# Shaping a minibinder against archaeal ATP synthase subunit H

The target is subunit H of the archaeal ATP synthase from Methanosarcinales. The site is a long helical stretch toward its C-terminal end, where hydrophobic and charged side chains mingle, and a 66-residue minibinder meets it with two helices.

Target sequence: MAKTEILSQIKKAEEDVNKMILDAMQEKERRIKEANDQTHLIIKTAKEESNKYREKILESTKELIKEEQRKIISAGAREADIFRQKSQKNMDDAVDFLINEFERTIVNA

Starting binder sequence: SKRETMKAIVRPALETNIEIMETIIKSKYESKDDSKDDSKELIMIAIINLKKVVLFLFKLFIYSSS

Predicted structure:
């Protein structure tokens, strides 16, 4: 073998090694980028799911508060109606009582 | 009759006071801290309405006596 052919084989081996190094560096950069992209996607998805869950709980709580408020208002209306019914039942007696007390006060004053 | 005239005056005033009391009752169920002051005002209105009725009956009695 000529020394010139041995030197050519050494140069080719060095070029192959340099290409392997460059290819490895490019693959490293791709993997870093993929990891960063995956991290951002995981964070984004978690935020979206957390917001959906929060909105669902807030809406459910709002509906429960509305229903409780409707019950309280209805109870007040019913108590007012009971008071009105009792008052109407006693109206004639209350009218007579006031007139009698007025007449008694004038006579005795 | 004089007594029937008095009844015609007293009954509407009592009905007005019943409506005021109904409003007070409902406000208790809608109650915030501010409902306390609103209830005091409504009670004062009811008292004033009763005083007006007594004064009007007194005027009617004087006019009927002369």
């Amino acid at each position: 073998m000529a020394k010139t052919e041995i030197l050519s084989q050494i140069k080719k081996a060095e070029e192959d090694v340099n290409k392997m190094i460059l290819d490895a560096m490019q693959e490293k950069e791709r993997r870093i980028k993929e990891a960063n992209d995956q991290t951002h996607l995981i964070i984004k998805t978690a935020k979206e799911e957390s917001n959906k869950y929060r909105e669902k709980i807030l809406e459910s709580t709002k509906e429960l508060i509305k229903e409780e408020q409707r019950k309280i208002i209805s109870a007040g209306a019913r108590e007012a109606d009971i008071f009105r019914q009792k008052s109407q039942k006693n109206m004639d007696d209350a009218v007579d009582f006031l007139i009698n007390e007025f007449e008694r006060t004038i006579v005795n004053a | 009759s004089k007594r029937e005239t008095m009844k015609a005056i007293v009954r509407p005033a009592l009905e007005t006071n019943i409506e005021i009391m109904e409003t007070i009752i409902k406000s208790k169920y809608e109650s915030k801290d501010d409902s306390k002051d609103d209830s005091k005002e409504l009670i004062m209105i009811a008292i004033i309405n009763l005083k007006k009725v007594v004064l009007f009956l007194f005027k009617l009695f004087i006019y009927s006596s002369s």

The site runs from target Ile72 to Ile106, so every residue numbered 72 or higher below is the target's, and all others are the binder's. Every structure and binding outcome here is a computed prediction, with nothing measured. Each mutant is built on and compared with the current lead, the best design so far, which at first is the starting binder.

## Tyrosine in place of Ile25

Q: Ile25, on the binder's first helix, rests against target Glu79, Ala80 and Phe83. With tyrosine in its place, does the binder gain or lose affinity?

A: It is predicted to lose affinity, and the current lead stays. The mutant cannot be placed on the target with confidence, so its contacts are unknown. A large ring with a polar tip may fit poorly where compact, hydrophobic isoleucine sits.

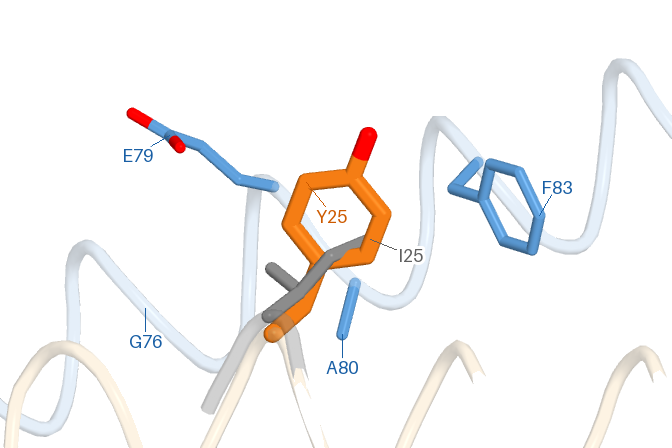
Tyrosine (orange) in place of binder Ile25 (gray), with target Gly76, Glu79, Ala80 and Phe83 (blue). Only one of the repeated predictions is pictured each time, with dashes for its possible hydrogen bonds; the text follows the consensus of the predictions, so the two can differ.

## Arginine in place of Met6, alanine in place of Val10, lysine in place of Phe58

Q: Met6 touches target Ile99, Val10 meets Val95 and Leu98, and Phe58, on the second helix, lies against Phe102 and Ile106. Should we worry about binding with these three replacements?

A: Yes, binding is predicted to worsen greatly, and the mutant is set aside. No reliable bound arrangement emerges. Adding two charges and shrinking a side chain probably spoils the cover over this hydrophobic patch.

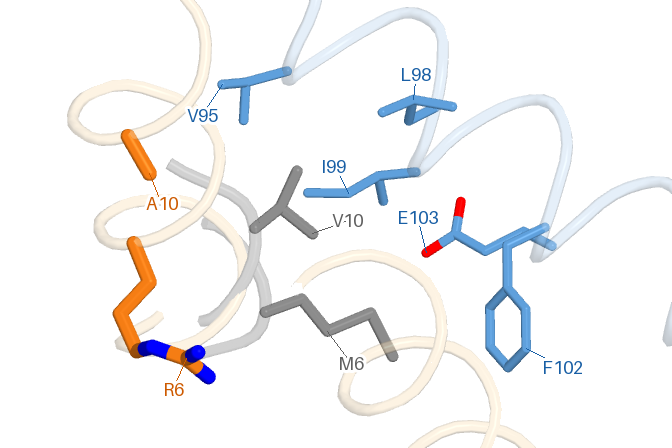
Arginine in place of Met6 and alanine in place of Val10, overlaid on the current lead's pose, with target Val95, Leu98, Ile99 and Phe102.

## Histidine in place of Arg11, asparagine in place of Ile18 and Ile25

Q: Arg11 leans on target Met91 and forms a salt bridge with Asp92. Ile18 touches Phe83, Arg84 and Ser87, and Ile25 touches Glu79, Ala80 and Phe83. With all three replaced, does the binder hold on any differently?

A: Yes, it loses much of its predicted hold, so the current lead stands. Its position on the target is uncertain. Polar asparagines likely suit Phe83 poorly, and histidine lacks arginine's reach and dependable charge, but we cannot separate these effects.

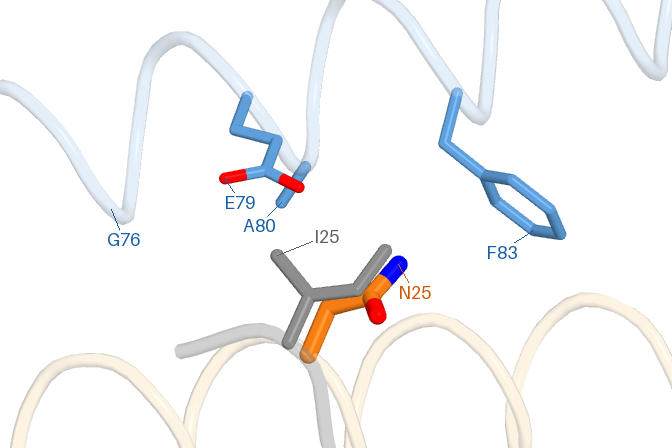
Asparagine in place of Ile25, overlaid on the current lead's pose, with target Gly76, Glu79, Ala80 and Phe83.

## Alanine in place of Val10, lysine in place of Phe58

Q: Val10 covers target Val95 and Leu98, while Phe58 covers Phe102 and Ile106. What consequence do these replacements have when Met6 is left alone?

A: Predicted binding becomes weaker, and neither is kept. There is no trustworthy pose to inspect, though lost hydrophobic packing is a plausible cause. The drop is smaller than when arginine also occupies position 6, suggesting that the arginine does harm of its own.

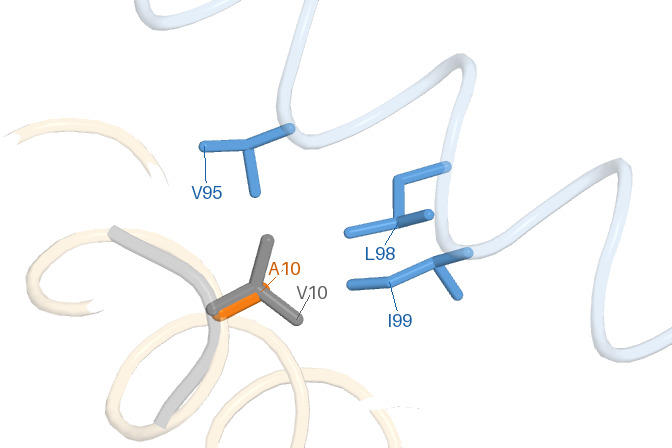
Alanine in place of Val10, with target Val95, Leu98 and Ile99.

## Isoleucine in place of Met21

Q: Met21 sits against target Phe83. What would you expect isoleucine here to do to binding strength, if anything?

A: Probably nothing: the prediction is about the same, and methionine stays. Isoleucine also reaches Phe83, so either hydrophobic shape seems to serve.

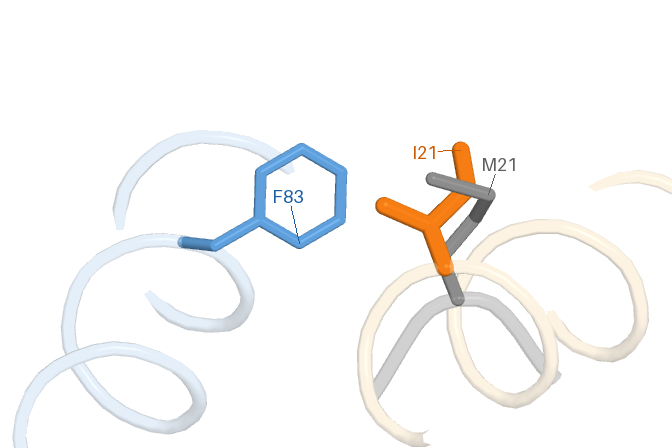
Isoleucine in place of Met21, with target Phe83.

## Tyrosine in place of Lys7 and Glu22, isoleucine in place of Tyr29

Q: Lys7 touches target Val95 and Ile99 and pairs with Asp96. Glu22 touches Ala80 and pairs with Arg84. Tyr29 lies over Ile72, Ala75, Gly76 and Glu79, hydrogen bonding to the last. Does this mutant gain or lose affinity?

A: It loses computed affinity and is dropped. Its bound position is unresolved. Tyrosines cannot make the two salt bridges, nor isoleucine the hydrogen bond, and any of these losses could matter.

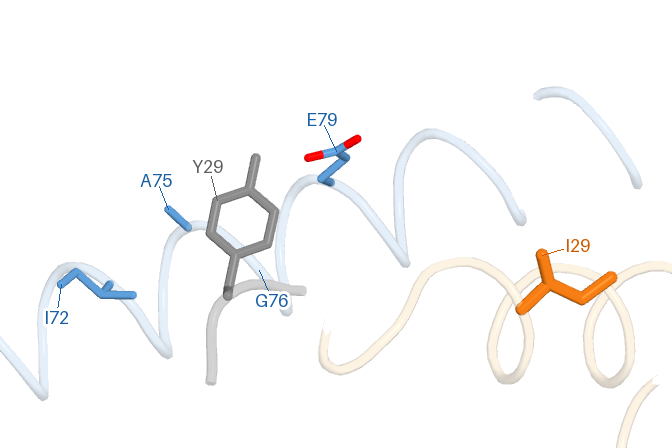
Isoleucine in place of Tyr29, overlaid on the current lead's pose, with target Ile72, Ala75, Gly76 and Glu79.

## Leucine in place of Arg11, phenylalanine in place of Tyr29

Q: Arg11 meets target Met91 and Asp92, and Tyr29 spans the patch from Ile72 to Glu79. Is there cause for concern in replacing both?

A: Yes, binding is predicted to be far worse, and the current lead remains. No dependable pose is found. Both replacements keep hydrophobic bulk but remove a polar group, which suggests that the Asp92 salt bridge, the Glu79 hydrogen bond or both help anchor the helix.

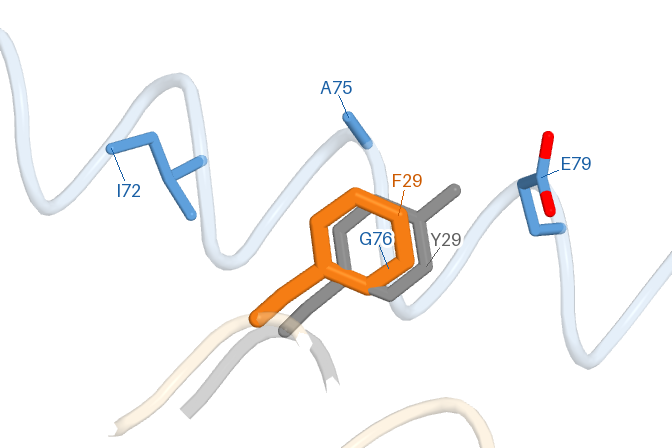
Phenylalanine in place of Tyr29, with target Ile72, Ala75, Gly76 and Glu79.

## Glutamate in place of Arg11, isoleucine in place of Glu19, aspartate in place of Glu22

Q: Arg11 and Glu22 form salt bridges with target Asp92 and Arg84 respectively, while Glu19 has no consistent partner on the target. If we swap in this mutant, does the grip change?

A: Yes, the modelled grip loosens greatly, and nothing is carried forward. Without a credible pose, we can only infer why: glutamate may repel Asp92, and the shorter aspartate may struggle to reach Arg84.

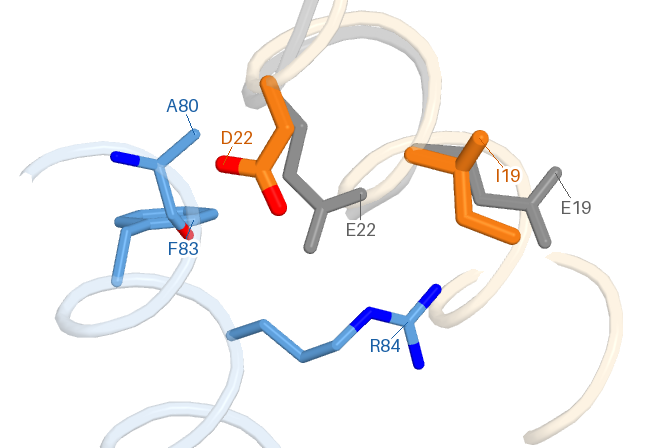
Aspartate in place of Glu22 and isoleucine in place of Glu19, overlaid on the current lead's pose, with target Ala80, Phe83 and Arg84.

## Arginine in place of Glu15, tryptophan in place of Phe61

Q: Glu15 only grazes target Gln88 and Met91, and Phe61, on the second helix, presses against Phe102 and Ile106. What follows for binding from this pair of replacements?

A: Predicted binding is essentially unchanged, so the current lead stays. Arginine just brushes Met91, and tryptophan keeps both of Phe61's partners. Position 61 appears to have room for a larger ring, with no evident benefit.

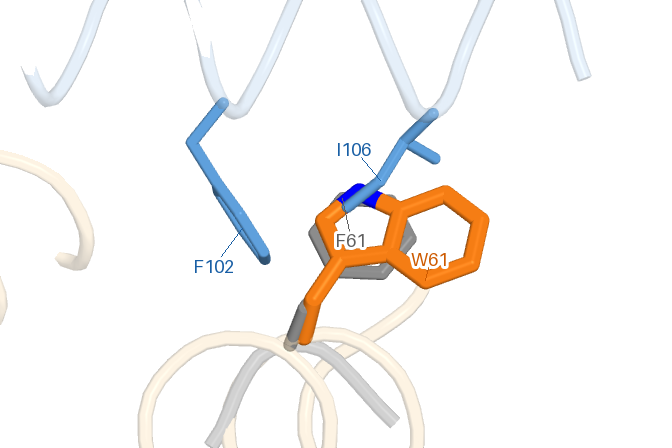
Tryptophan in place of Phe61, with target Phe102 and Ile106.

## Aspartate in place of Glu15, serine in place of Glu30

Q: Glu15 lightly contacts target Gln88 and Met91, and Glu30 skims Ile73. What effect on binding strength, if any, would you expect from these replacements?

A: Probably none, according to the prediction, and neither is adopted. Aspartate gains a hydrogen bond to Gln88, while serine makes no lasting target contact. Both positions seem peripheral, where a hydrogen bond may merely replace one to water.

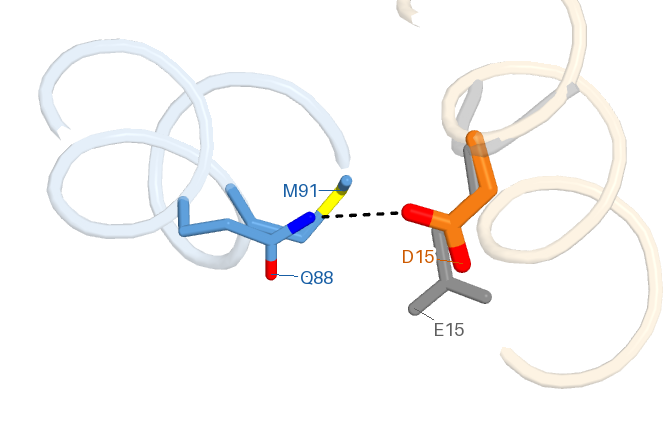
Aspartate in place of Glu15, with target Gln88 and Met91.

## Isoleucine in place of Glu15, tyrosine in place of Ile25

Q: Glu15 lies at the fringe of target Gln88 and Met91, while Ile25 sits on Glu79, Ala80 and Phe83. Does this mutant's affinity rise or fall against the current lead's?

A: Predicted affinity falls, and the mutant is left behind. Its placement is uncertain. Tyrosine at 25 gives a similar result alone, so it is the likelier cause, with no apparent rescue from position 15.

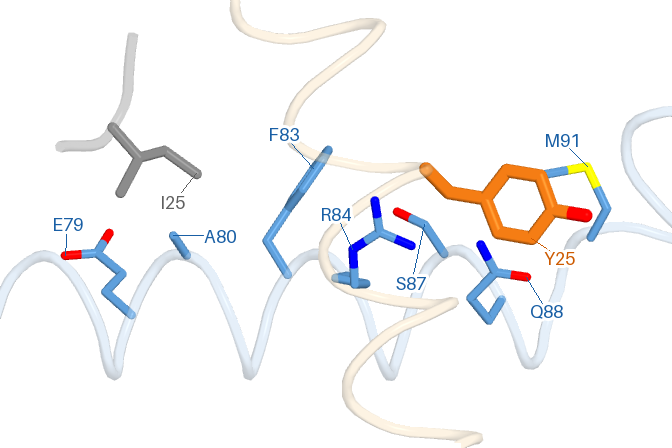
Tyrosine in place of Ile25, overlaid on the current lead's pose, with target residues including Glu79, Ala80 and Phe83.

## Tyrosine in place of Met6 and Phe61, methionine in place of Leu57

Q: Met6 touches target Ile99, Leu57 touches Phe102, and Phe61 touches Phe102 and Ile106. Should we worry about binding with these three replacements?

A: No, they are predicted to enhance it, and this mutant becomes the current lead. Tyr6 keeps Ile99 and adds Phe102, Met57 stays on Phe102, and Tyr61 retains only Ile106. An aromatic ring reaching Phe102 from the first helix may improve the packing, although no replacement can be credited alone.

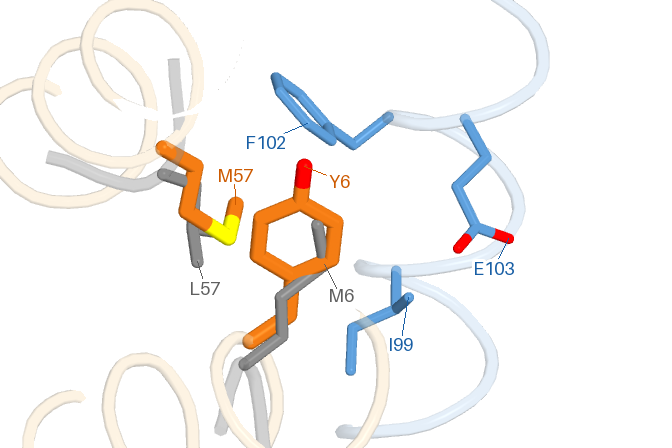
Tyrosine in place of Met6 and methionine in place of Leu57, with target Ile99, Phe102 and Glu103.

## Lysine in place of Thr16

Q: Thr16, on the first helix, has no regular contact with the target. With lysine there, does the binder hold on any differently?

A: Yes, it is predicted to hold on better, and Lys16 joins the current lead. Lysine makes no persistent target contact either, so contacts do not explain the gain. It favors helices more than threonine does and might steady the binder.

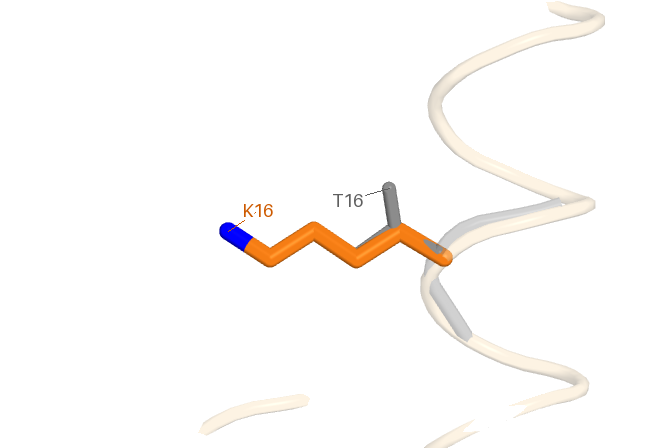
Lysine in place of Thr16, with no target residue near enough to draw.

## Histidine in place of Ile25

Q: In the current lead, Ile25 still rests on target Glu79, Ala80 and Phe83. What consequence does histidine here have for binding?

A: Computed binding becomes much weaker, and isoleucine stays. Histidine touches Ala80 and Phe83 but loses Glu79. Nearby, binder Ile18 parts from Phe83, and Glu22 from Ala80. A polar ring seems to fit badly enough to disturb neighboring turns of the helix.

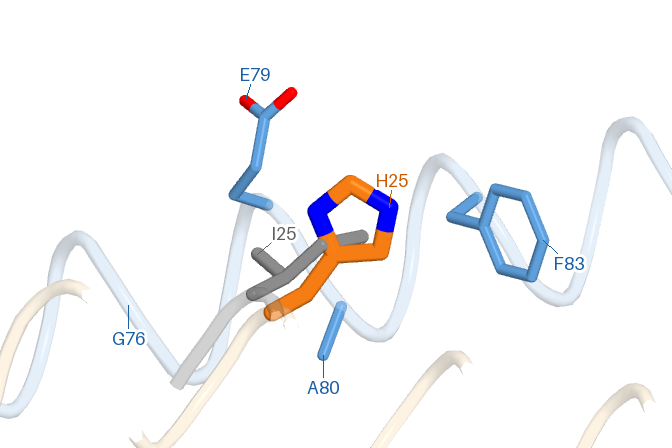
Histidine in place of Ile25, with target Gly76, Glu79, Ala80 and Phe83.

## Serine in place of Met44, methionine in place of Ala46

Q: Neither Met44 nor Ala46, both on the second helix, keeps contact with the target. What would you expect these replacements to do to binding, if anything?

A: They are predicted to strengthen it, and both enter the current lead. Neither new side chain engages the target consistently, so the contacts offer no explanation. A change in the binder's own packing is one possibility.

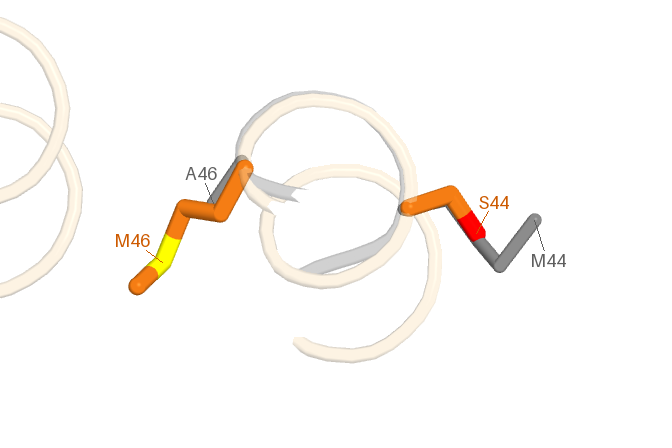
Serine in place of Met44 and methionine in place of Ala46, with no target residue near enough to draw.

## Methionine in place of Val54, tyrosine in place of Met57

Q: Val54 and Met57 both lie against target Phe102. With the two replaced, is affinity gained or lost?

A: Much predicted affinity is lost, and the current lead stands. Both new residues touch Phe102, and Tyr57 adds Ile106 and a hydrogen bond to Glu103, yet binder Tyr6 loses Phe102. The larger side chains may crowd it out, so new contacts need not mean a better fit.

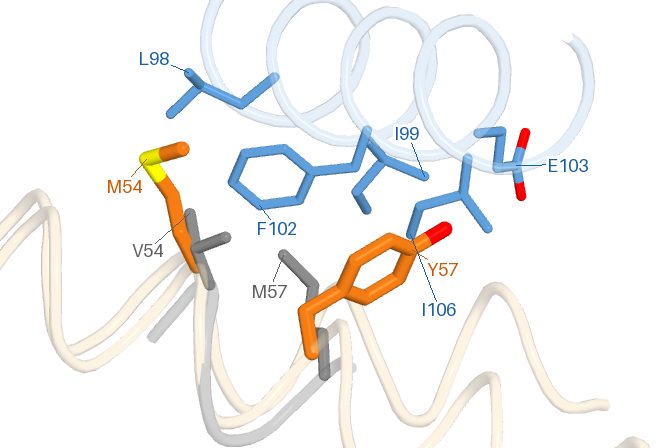
Tyrosine in place of Met57 and methionine in place of Val54, with target Leu98, Ile99, Phe102, Glu103 and Ile106.

## The final design

The best design carries Tyr6, Lys16, Ser44, Met46, Met57 and Tyr61. It is predicted to bind far better than the starting binder, with moderate confidence in the modelled interface.

Final binder sequence: SKRETYKAIVRPALEKNIEIMETIIKSKYESKDDSKDDSKELISIMIINLKKVVLFMFKLYIYSSS

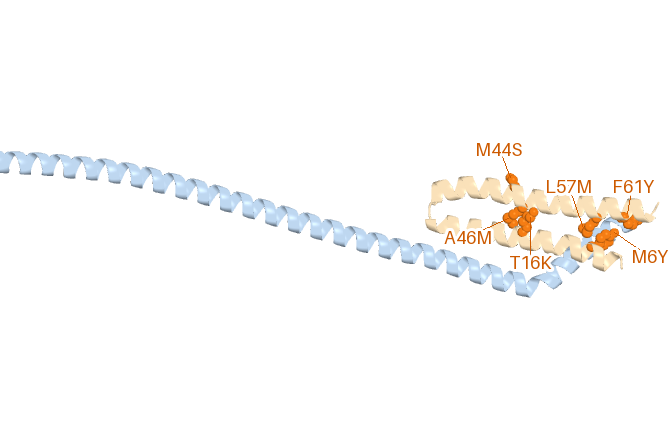
The whole final complex, with the target pale blue, the binder pale orange and side chains that differ from the start as orange spheres.

## What this target wants from a binder

The predictions favor a hydrophobic stripe along the binder's first helix: Val10 and Leu14 against the target stretch from Met91 to Leu98, and Ile18, Met21 and Ile25 around Phe83. Position 21 also accepts isoleucine, while position 25 fares best with its compact aliphatic side chain.

Alongside that stripe, they favor keeping the polar partners: binder Arg3 with target Asp96, Asn100 and Glu103, Lys7 with Asp96, Arg11 with Asp92, Glu22 with Arg84, and Tyr29 with Glu79. Arg3 and Leu14 are never varied, and the other polar partners are tested only in combinations.

Around target Ile99, Phe102 and Ile106, the favored set is aromatic at binder positions 6, 58 and 61, with slimmer Val54 and Met57. Positions off the interface also merit attention, as Lys16 and the Ser44 and Met46 pair suggest. The predictions advise against rings or polar groups at 25, charges at 6 and 58, giving up the salt bridges, and enlarging 54 and 57 together.